Researcher: The target is the archaeal small ribosomal subunit protein eS24: MTIVIIERKENKLLKRKELKATVKDQTTTPSRVSIIQALAKSEKAKPECIIIKSISTLYGSRAATIELFIYDSAESLQRIESIHKKSKKHAPEEKKKEGAE

The starting binder is a nanobody: QVQLQESGGGLVQAGGSLRLSCAKSGRGYSIYRMGWFRQAPGKEREFVAAINWDFGTPNYADSVKGRFTILRDKGMNTAYLQMNSLEPEDTAVYYCAALLWDDDDDENYFFWGQGTQVTVSS

Here is the predicted structure of the unmutated complex.
């Protein structure tokens, strides 16, 4: 597995690095575990400080594009990510859809 | 939909132990990280512990290191927080917090449980 960093930005306000990377020579769908292990090694970061935001597989190719954050600490990661909560089903208004789900 | 089912709170004397549980149910998401925050009356919510679901790596706030242990059971989609040597300062509402991956849009979302009261009497 080869990971190439194509964008790198430091966000000092949020105490994290914001990265975009390409994974190459992938024979199957990339797993978060393998990606995080490789990034932890190459970026000299703790796995618990890395969070994958998205993985976009390039259809018809052996590459995937990854967006990720590397936080200064696991506590910062947990605190910041808890603020950006979003739920597709969490609507504040009363849905008259009588809960058939 | 996704639900976080919490249990295990209650009243205990100082020096005692409690174990909290948080189980994720519902379809459509997979667990990325799971853990707890707590909030005492009049204080801000603070991080307690979390576990990376894939690696099993725990992380703890300094105030609980050595006393609390977080574990996960991947087969049961459940995390456990074993709280030993409890002190009155641990009194708070403990909220399960989960970072879940939505396989449909390849993004993650943060979910909160409803909270479990833990009271440690002196």
């Amino acid at each position: 597995m080869t990971i190439v960093i194509i964008e790198r930005k430091e966000n000092k306000l949020l105490k994290r690095k914001e990265l975009k990377a390409t994974v190459k020579d992938q024979t199957t769908t990339p797993s978060r575990v393998s990606i995080i292990q490789a990034l932890a090694k190459s970026e000299k970061a703790k796995p618990e400080c890395i969070i994958i935001k998205s993985i976009s597989t390039l259809y018809g190719s052996r590459a995937a594009t990854i967006e990720l954050f590397i936080y200064d600490s696991a506590e910062s990661l947990q605190r910041i990510e808890s603020i950006h909560k979003k739920s597709k089903k969490h609507a504040p208004e009363e849905k008259k859809k009588e809960g058939a789900e | 939909q996704v639900q976080l089912q919490e249990s295990g709170g209650g009243l205990v004397q100082a020096g005692g132990s409690l174990r909290l549980s948080c189980a994720k149910s519902g379809r459509g998401y997979s667990i990325y990280r799971m853990g707890w925050f707590r909030q005492a009356p009049g204080k801000e919510r603070e991080f307690v512990a979390a576990i990376n679901w894939d690696f099993g790596t725990p992380n703890y706030a300094d105030s609980v290191k050595g006393r609390f242990t977080i574990l996960r059971d991947k087969g049961m989609n459940t995390a456990y927080l074993q709280m030993n040597s409890l002190e009155p300062e641990d009194t708070a509402v403990y909220y399960c917090a989960a970072l879940l991956w939505d396989d449909d849009d390849d993004e993650n979302y943060f979910f909160w449980g409803q909270g479990t009261q833990v009271t440690v009497s002196s």

How does it sit?

Modeller: Every structure and effect here is predicted, and no binding measurements are involved. Numbering runs sequentially along each chain. The binder's Tyr32 and Arg33 in CDR1, and Asn108 in CDR3, hydrogen-bond to the target's backbone between Glu48 and Ile52. CDR2 and the framework rest against target helices, while CDR3 lays Trp101 along a strand and pairs Asp102 and Asp105 with target Lys88. Each design is compared with the incumbent, the best so far.

Researcher: Is the binder's Thr57Asp variant worse at binding than the starting design?

Modeller: Yes, it is predicted to be worse. Thr57 in CDR2 rests against target Glu48, and with aspartate no reliable binding arrangement emerges. The neighbouring negative charges probably repel.

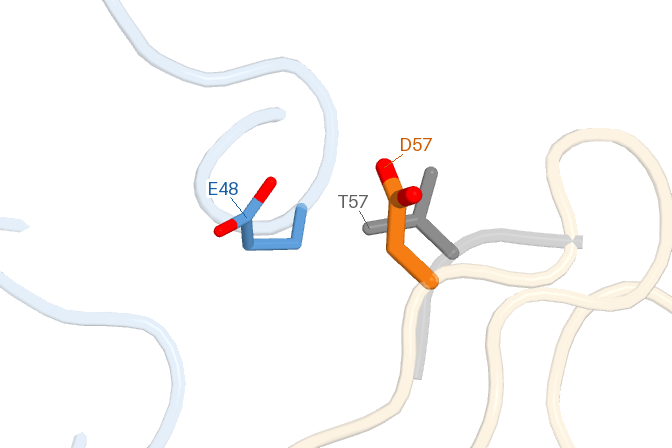
Thr57Asp beside target Glu48, with the old side chain gray, the new one orange and target residues blue. Dashes in these pictures mark polar contacts in a single prediction; only those that persist from model to model count as bonds in the text.

Researcher: What is your best estimate for Asp105Ser in CDR3?

Modeller: It preserves binding, by this estimate, and the incumbent stays. The salt bridge to target Lys88 goes, but binder Glu107 gains one with target Lys86. That may compensate, as may binder Asp102, which also pairs with Lys88.

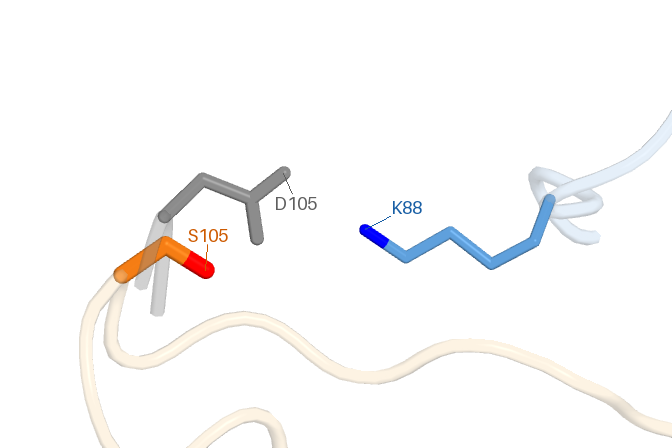
Asp105Ser with target Lys88.

Researcher: Describe how Pro58Thr, in CDR2, binds compared with the incumbent.

Modeller: It is expected to bind about as well, and is not kept. Neither side chain makes lasting contact with the target. A new contact between binder Tyr29 and target Lys88 brings no evident benefit.

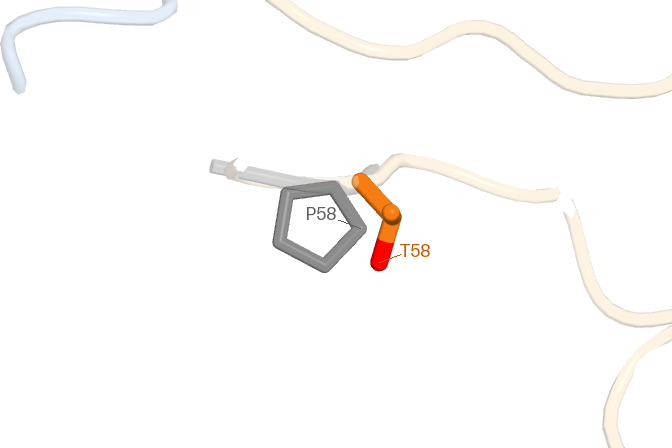
Pro58Thr, with no target residue near enough to draw.

Researcher: Does Asp54Met in CDR2 strengthen or weaken the complex?

Modeller: Neither, in the prediction, so Asp54 stays. Aspartate touches target Val33, and methionine extends to Ile36 as well. Polar contacts also appear elsewhere, and why these additions bring no gain is unclear.

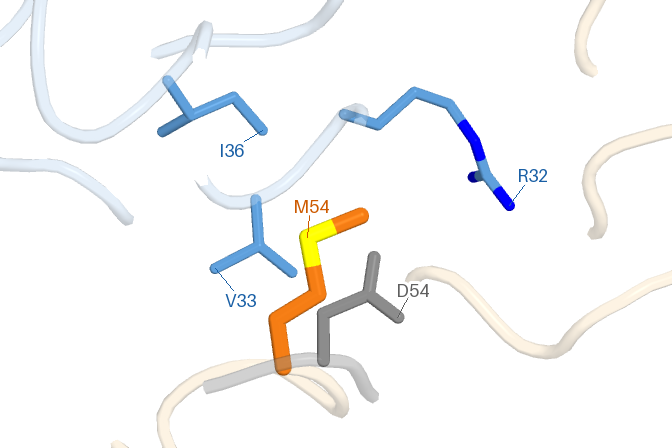
Asp54Met with target Arg32, Val33 and Ile36.

Researcher: Is Asn59Leu, in CDR2, worse than the incumbent?

Modeller: No, it is predicted to be better, and becomes the incumbent. Asparagine touches only target Ala74, whereas leucine also lies against Glu75 and Gln78. Its nonpolar side chain plausibly covers the carbon-rich parts of that helix face. Binder Arg33 also trades a hydrogen bond to the target's Glu48 backbone for one to Gln78.

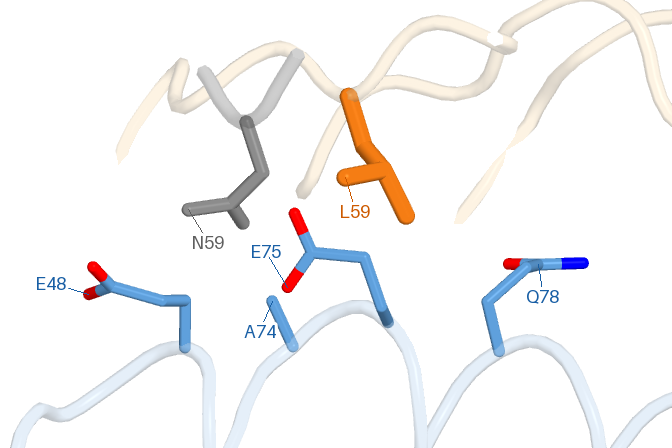
Asn59Leu with target Glu48, Ala74, Glu75 and Gln78.

Researcher: Would you estimate that Leu59Gly strengthens, weakens or preserves binding?

Modeller: It weakens it greatly, by this estimate, leaving no convincing bound arrangement. Glycine has no side chain to cover target Ala74, Glu75 and Gln78, and its flexibility may also loosen CDR2.

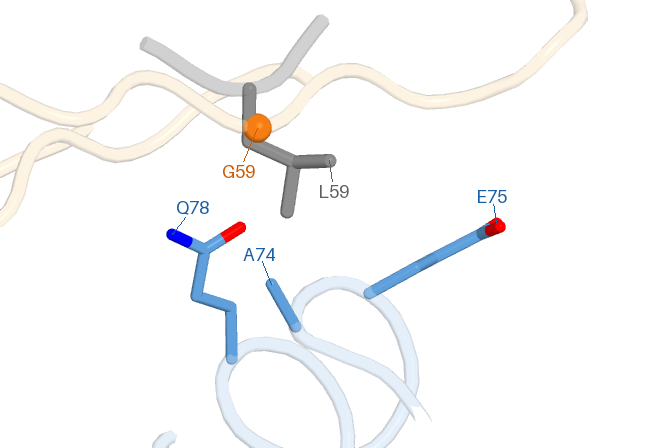
Leu59Gly with target Ala74, Glu75 and Gln78.

Researcher: How does Leu59Arg compare?

Modeller: It is predicted to bind far more weakly, again without a dependable placement. Arginine might seem a partner for target Glu75, but a long, charged side chain apparently cannot replace leucine's compact fit against the helix.

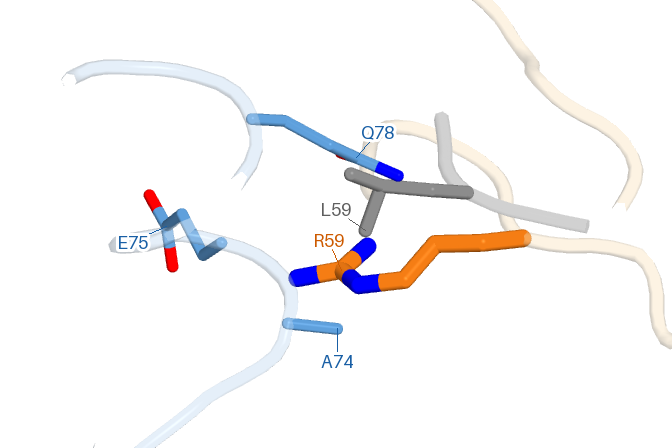
Leu59Arg with target Ala74, Glu75 and Gln78.

Researcher: Does Leu99Ser in CDR3 strengthen or weaken the complex?

Modeller: It weakens the modelled complex severely, and the binder finds no trustworthy position. Leu99 only grazes target Ile51, which hardly explains so large a loss. Its nonpolar bulk may support the shape of CDR3.

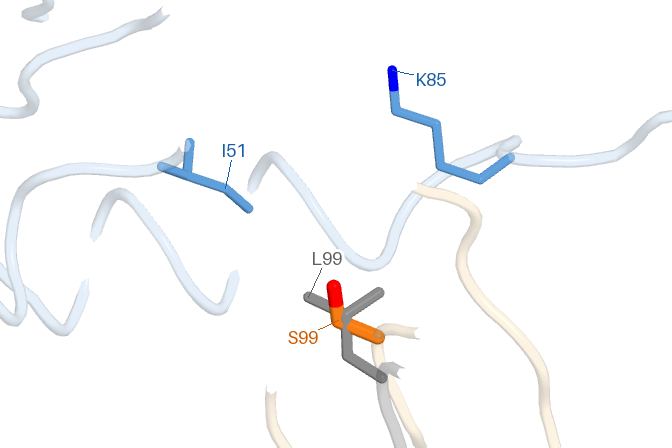
Leu99Ser with target Ile51 and Lys85.

Researcher: Is the design combining Asp54Asn and Leu59Asn worse than the incumbent?

Modeller: Yes, it is predicted to be worse. In the incumbent, binder Asp54 forms a salt bridge with target Arg32, which neutral asparagine loses while still touching Val33. Asn59 retreats to target Ala74 alone. The earlier comparison at position 59 suggests that reversion could suffice, so the cost of Asp54Asn is unknown.

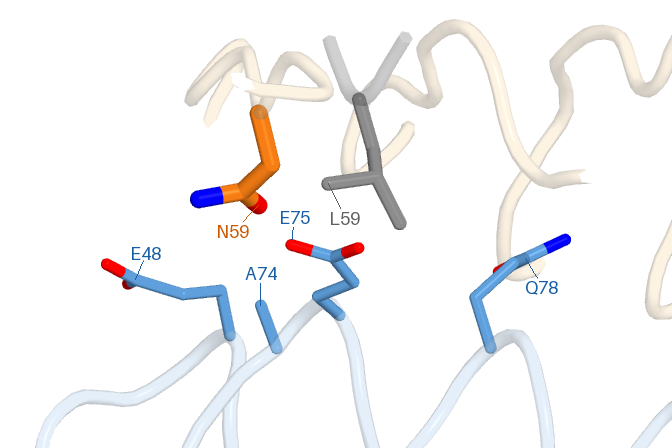
Leu59Asn with target Glu48, Ala74, Glu75 and Gln78.

Researcher: And your estimate for Leu59Ile?

Modeller: It weakens binding, by this estimate. Isoleucine touches target Glu48 and Ala74 but gives up Glu75 and Gln78, and binder Arg33 switches from target Gln78 back to the backbone. Isoleucine branches closer to the main chain than leucine, so shape seems to matter alongside hydrophobicity.

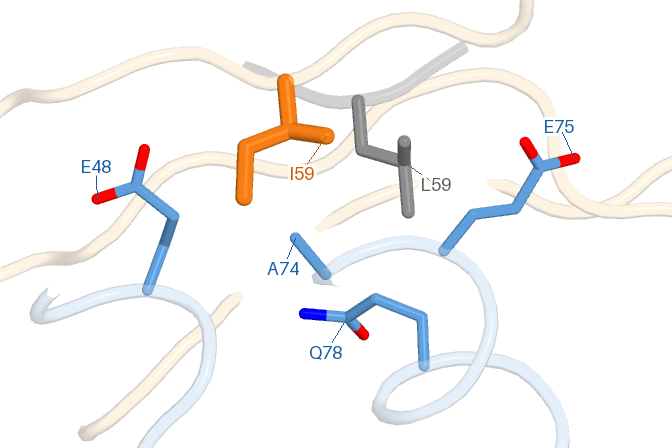
Leu59Ile with target Glu48, Ala74, Glu75 and Gln78.

Researcher: Describe how Arg33Tyr, in CDR1, binds relative to the incumbent.

Modeller: It is expected to bind more weakly. Arginine leans on target Leu77 and hydrogen-bonds to Gln78. Tyrosine keeps Leu77, adds Ile51 and bonds to the Glu48 backbone, but binder Leu59 and Phe110 lose contact with target Glu75 and Ser82, respectively. The rigid ring may disturb the surrounding fit.

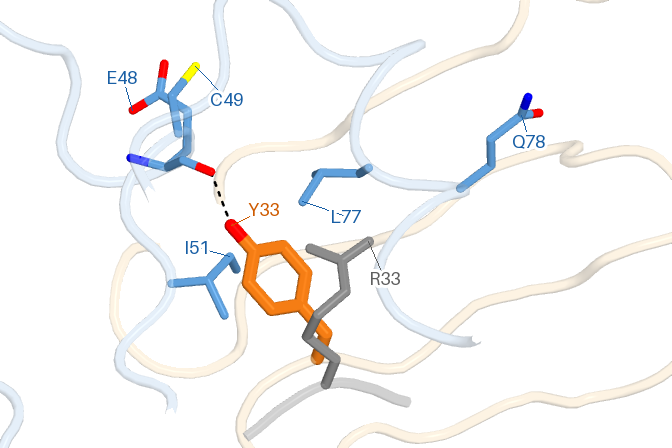
Arg33Tyr with target Glu48, Cys49, Ile51, Leu77 and Gln78.

Researcher: Does Gly28Asp in CDR1 strengthen or weaken the complex?

Modeller: It weakens it, in the prediction. Neither residue has a steady hold on the target, though binder Arg33 loses its bond to target Gln78. The loop may need glycine's backbone freedom, but the contacts don't settle this.

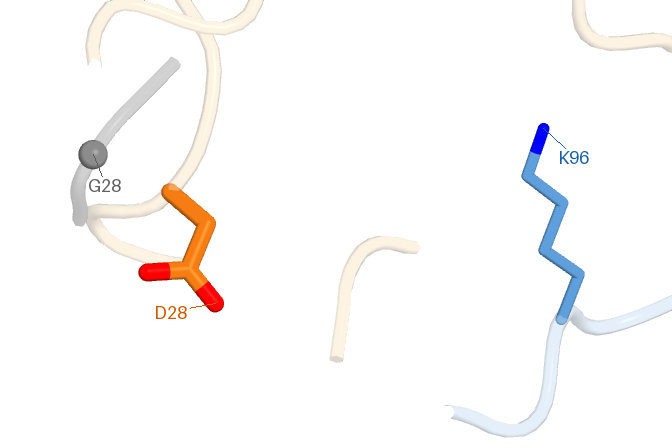
Gly28Asp with target Lys96.

Researcher: Is the design with Asp104Glu and Tyr109Glu, both in CDR3, worse than the incumbent?

Modeller: Yes, it is predicted to be worse. Position 104 stays out of steady contact, and Glu109 loses tyrosine's light touch on target Lys85. The binder shifts, and its Arg33 releases target Gln78. Extra negative charge near the lysine-rich loop is apparently not enough, though neither mutation can be blamed separately.

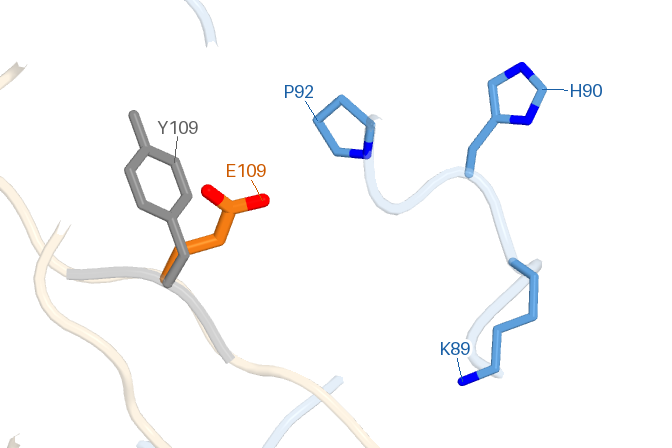
Tyr109Glu with target Lys89, His90 and Pro92.

Researcher: What do you estimate for Asp106Ala, also in CDR3?

Modeller: It strengthens binding, by this estimate, and becomes the incumbent. Aspartate only brushes the target strand at Lys53, Ser54 and Ile55, while alanine settles against Ile55. A methyl group probably suits that nonpolar neighbour better than a carboxylate, which is costly to pull out of water.

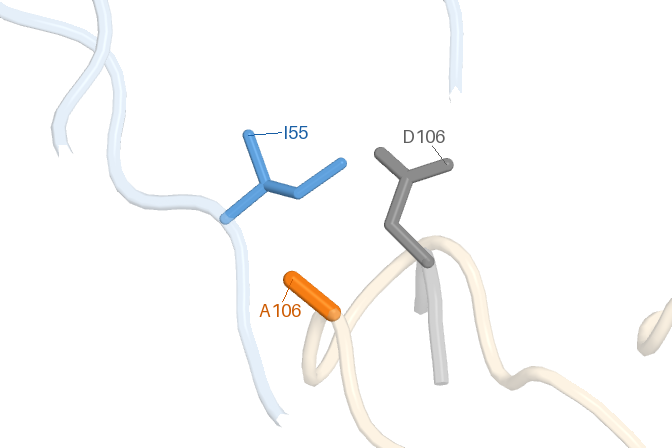
Asp106Ala with target Ile55.

Researcher: How does Ser30Thr, in CDR1, compare?

Modeller: It is expected to bind much as the incumbent does, and is not adopted. Both side chains just skim target Arg32, so the added methyl seems to find nothing useful.

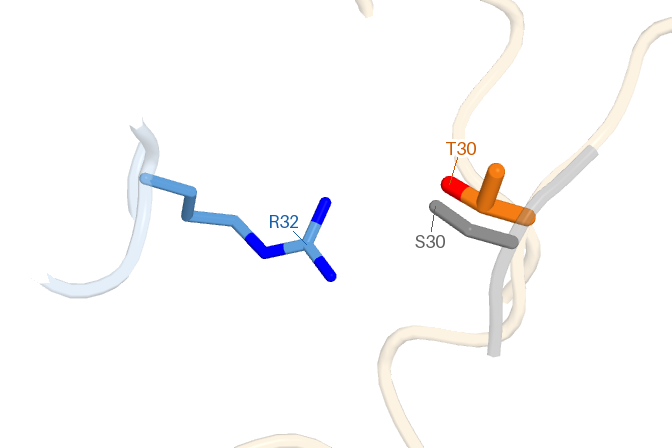
Ser30Thr with target Arg32.

Researcher: Does Tyr32Gly in CDR1 strengthen or weaken the complex?

Modeller: It strengthens the modelled complex and is carried forward. Tyrosine contacts target Arg32 and Ile51 and hydrogen-bonds to the Ile52 backbone. Glycine does none of this, and binder Asp54 loses its bridge to target Arg32. However, binder Arg33 exchanges target Gln78 for the backbone of Glu48 and Ile50. Removing the ring may let the loop sit more comfortably, though those same bonds accompanied a loss with Leu59Ile and cannot be the whole explanation.

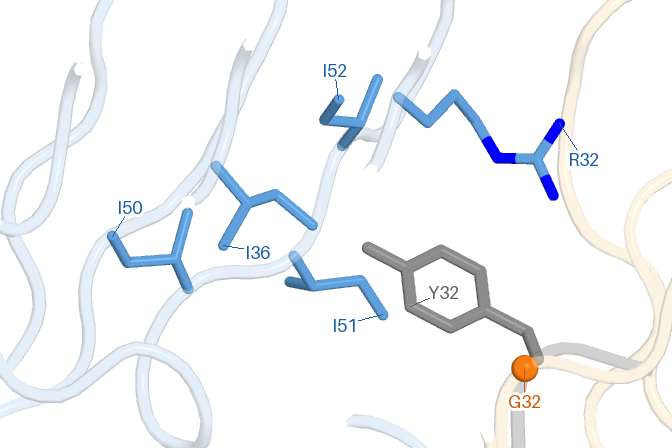
Tyr32Gly with target Arg32, Ile36, Ile50, Ile51 and Ile52.

Researcher: Is the design with Arg33Phe and Asp102Ser worse than the incumbent?

Modeller: Yes, it is predicted to be far worse, with no credible bound position. Phenylalanine's side chain cannot supply arginine's hydrogen bonds to the target backbone, and serine cannot form aspartate's salt bridge to target Lys88. This design alone cannot divide the blame.

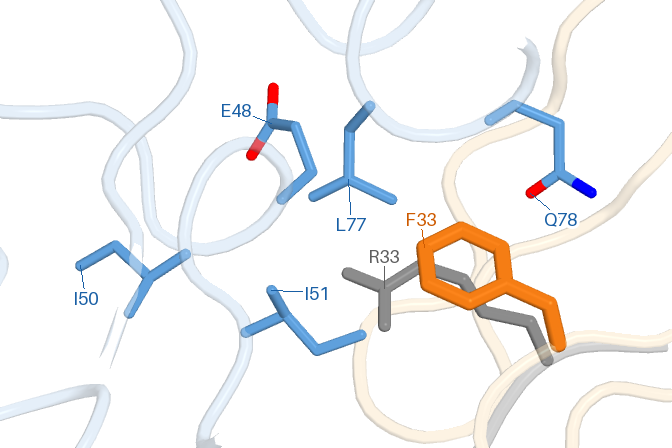
Arg33Phe with target Glu48, Ile50, Ile51, Leu77 and Gln78.

Researcher: What is your estimate for Gly32Asn together with Asp102Ser?

Modeller: They strengthen binding, by this estimate, and both enter the incumbent. Asn32 grazes target Ile51, and Ser102 keeps only a faint contact with target Lys88. Binder Ser30 gains a hydrogen bond to target Arg32, while binder Arg33 loses the one to the target's Ile50 backbone. Neither mutation can take sole credit, but tolerance of Ser102 here points to Phe33 as the likelier problem in the previous design.

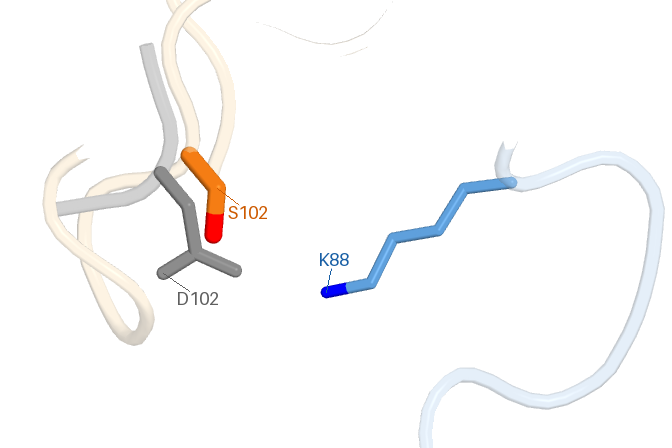
Asp102Ser with target Lys88.

Researcher: Describe how Asp105Ser binds against this incumbent.

Modeller: It is predicted to bind far more weakly. The salt bridge to target Lys88 disappears, along with binder Ala106's backbone bond to target Ile55 and binder Ser30's bond to target Arg32. This mutation was neutral while Asp102 was present, so Lys88 probably needs an acidic partner, although the binder has changed elsewhere too.

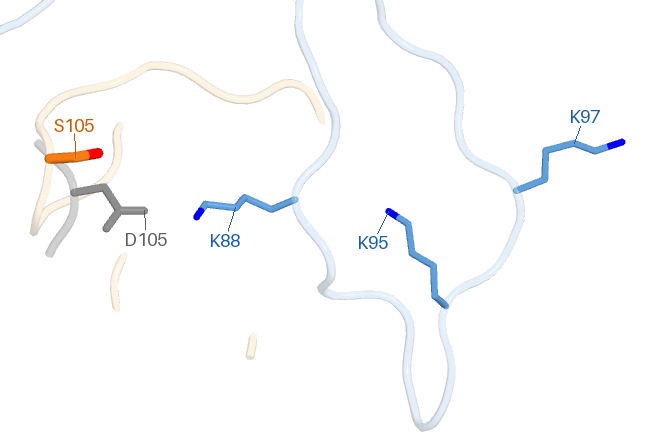
Asp105Ser with target Lys88, Lys95 and Lys97.

Researcher: Which design is best overall?

Modeller: The one carrying Tyr32Asn, Asn59Leu, Asp102Ser and Asp106Ala, predicted to bind far better than the start, with a confidently modelled interface: QVQLQESGGGLVQAGGSLRLSCAKSGRGYSINRMGWFRQAPGKEREFVAAINWDFGTPLYADSVKGRFTILRDKGMNTAYLQMNSLEPEDTAVYYCAALLWSDDDAENYFFWGQGTQVTVSS

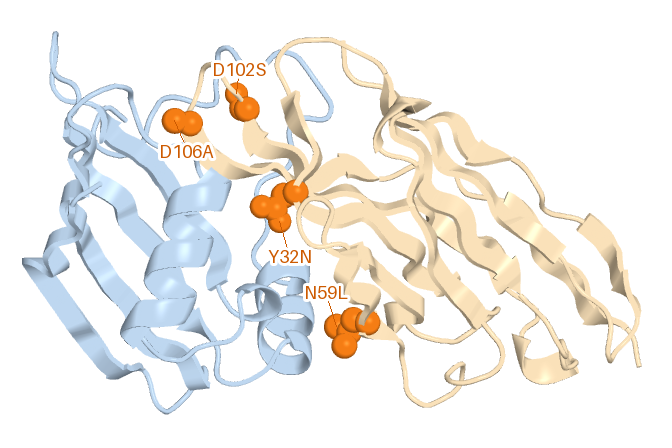
The final complex, with the target pale blue, the binder pale orange and side chains that differ from the start as orange spheres.

Researcher: What does this target want from a binder?

Modeller: The predictions favor leucine at binder position 59 against the helix bearing target Ala74, Glu75 and Gln78, arginine at 33 reaching target Leu77 and the Glu48 backbone, and a small nonpolar residue at 106 beside target Ile55. They favor Leu99, a residue smaller than tyrosine at 32, and an acidic partner for target Lys88, here Asp105.

The binder's Phe55 covers target Val33, Ile36, Gln37 and Pro47, its Trp101 and Asn108 engage the target strand, and its Phe110 meets target Ser82, Lys85 and Lys86, though none of these is varied. The predictions argue against aspartate at binder positions 28 and 57, aromatic rings at 33, glycine, arginine, asparagine or isoleucine at 59, and removing the acids at both 102 and 105.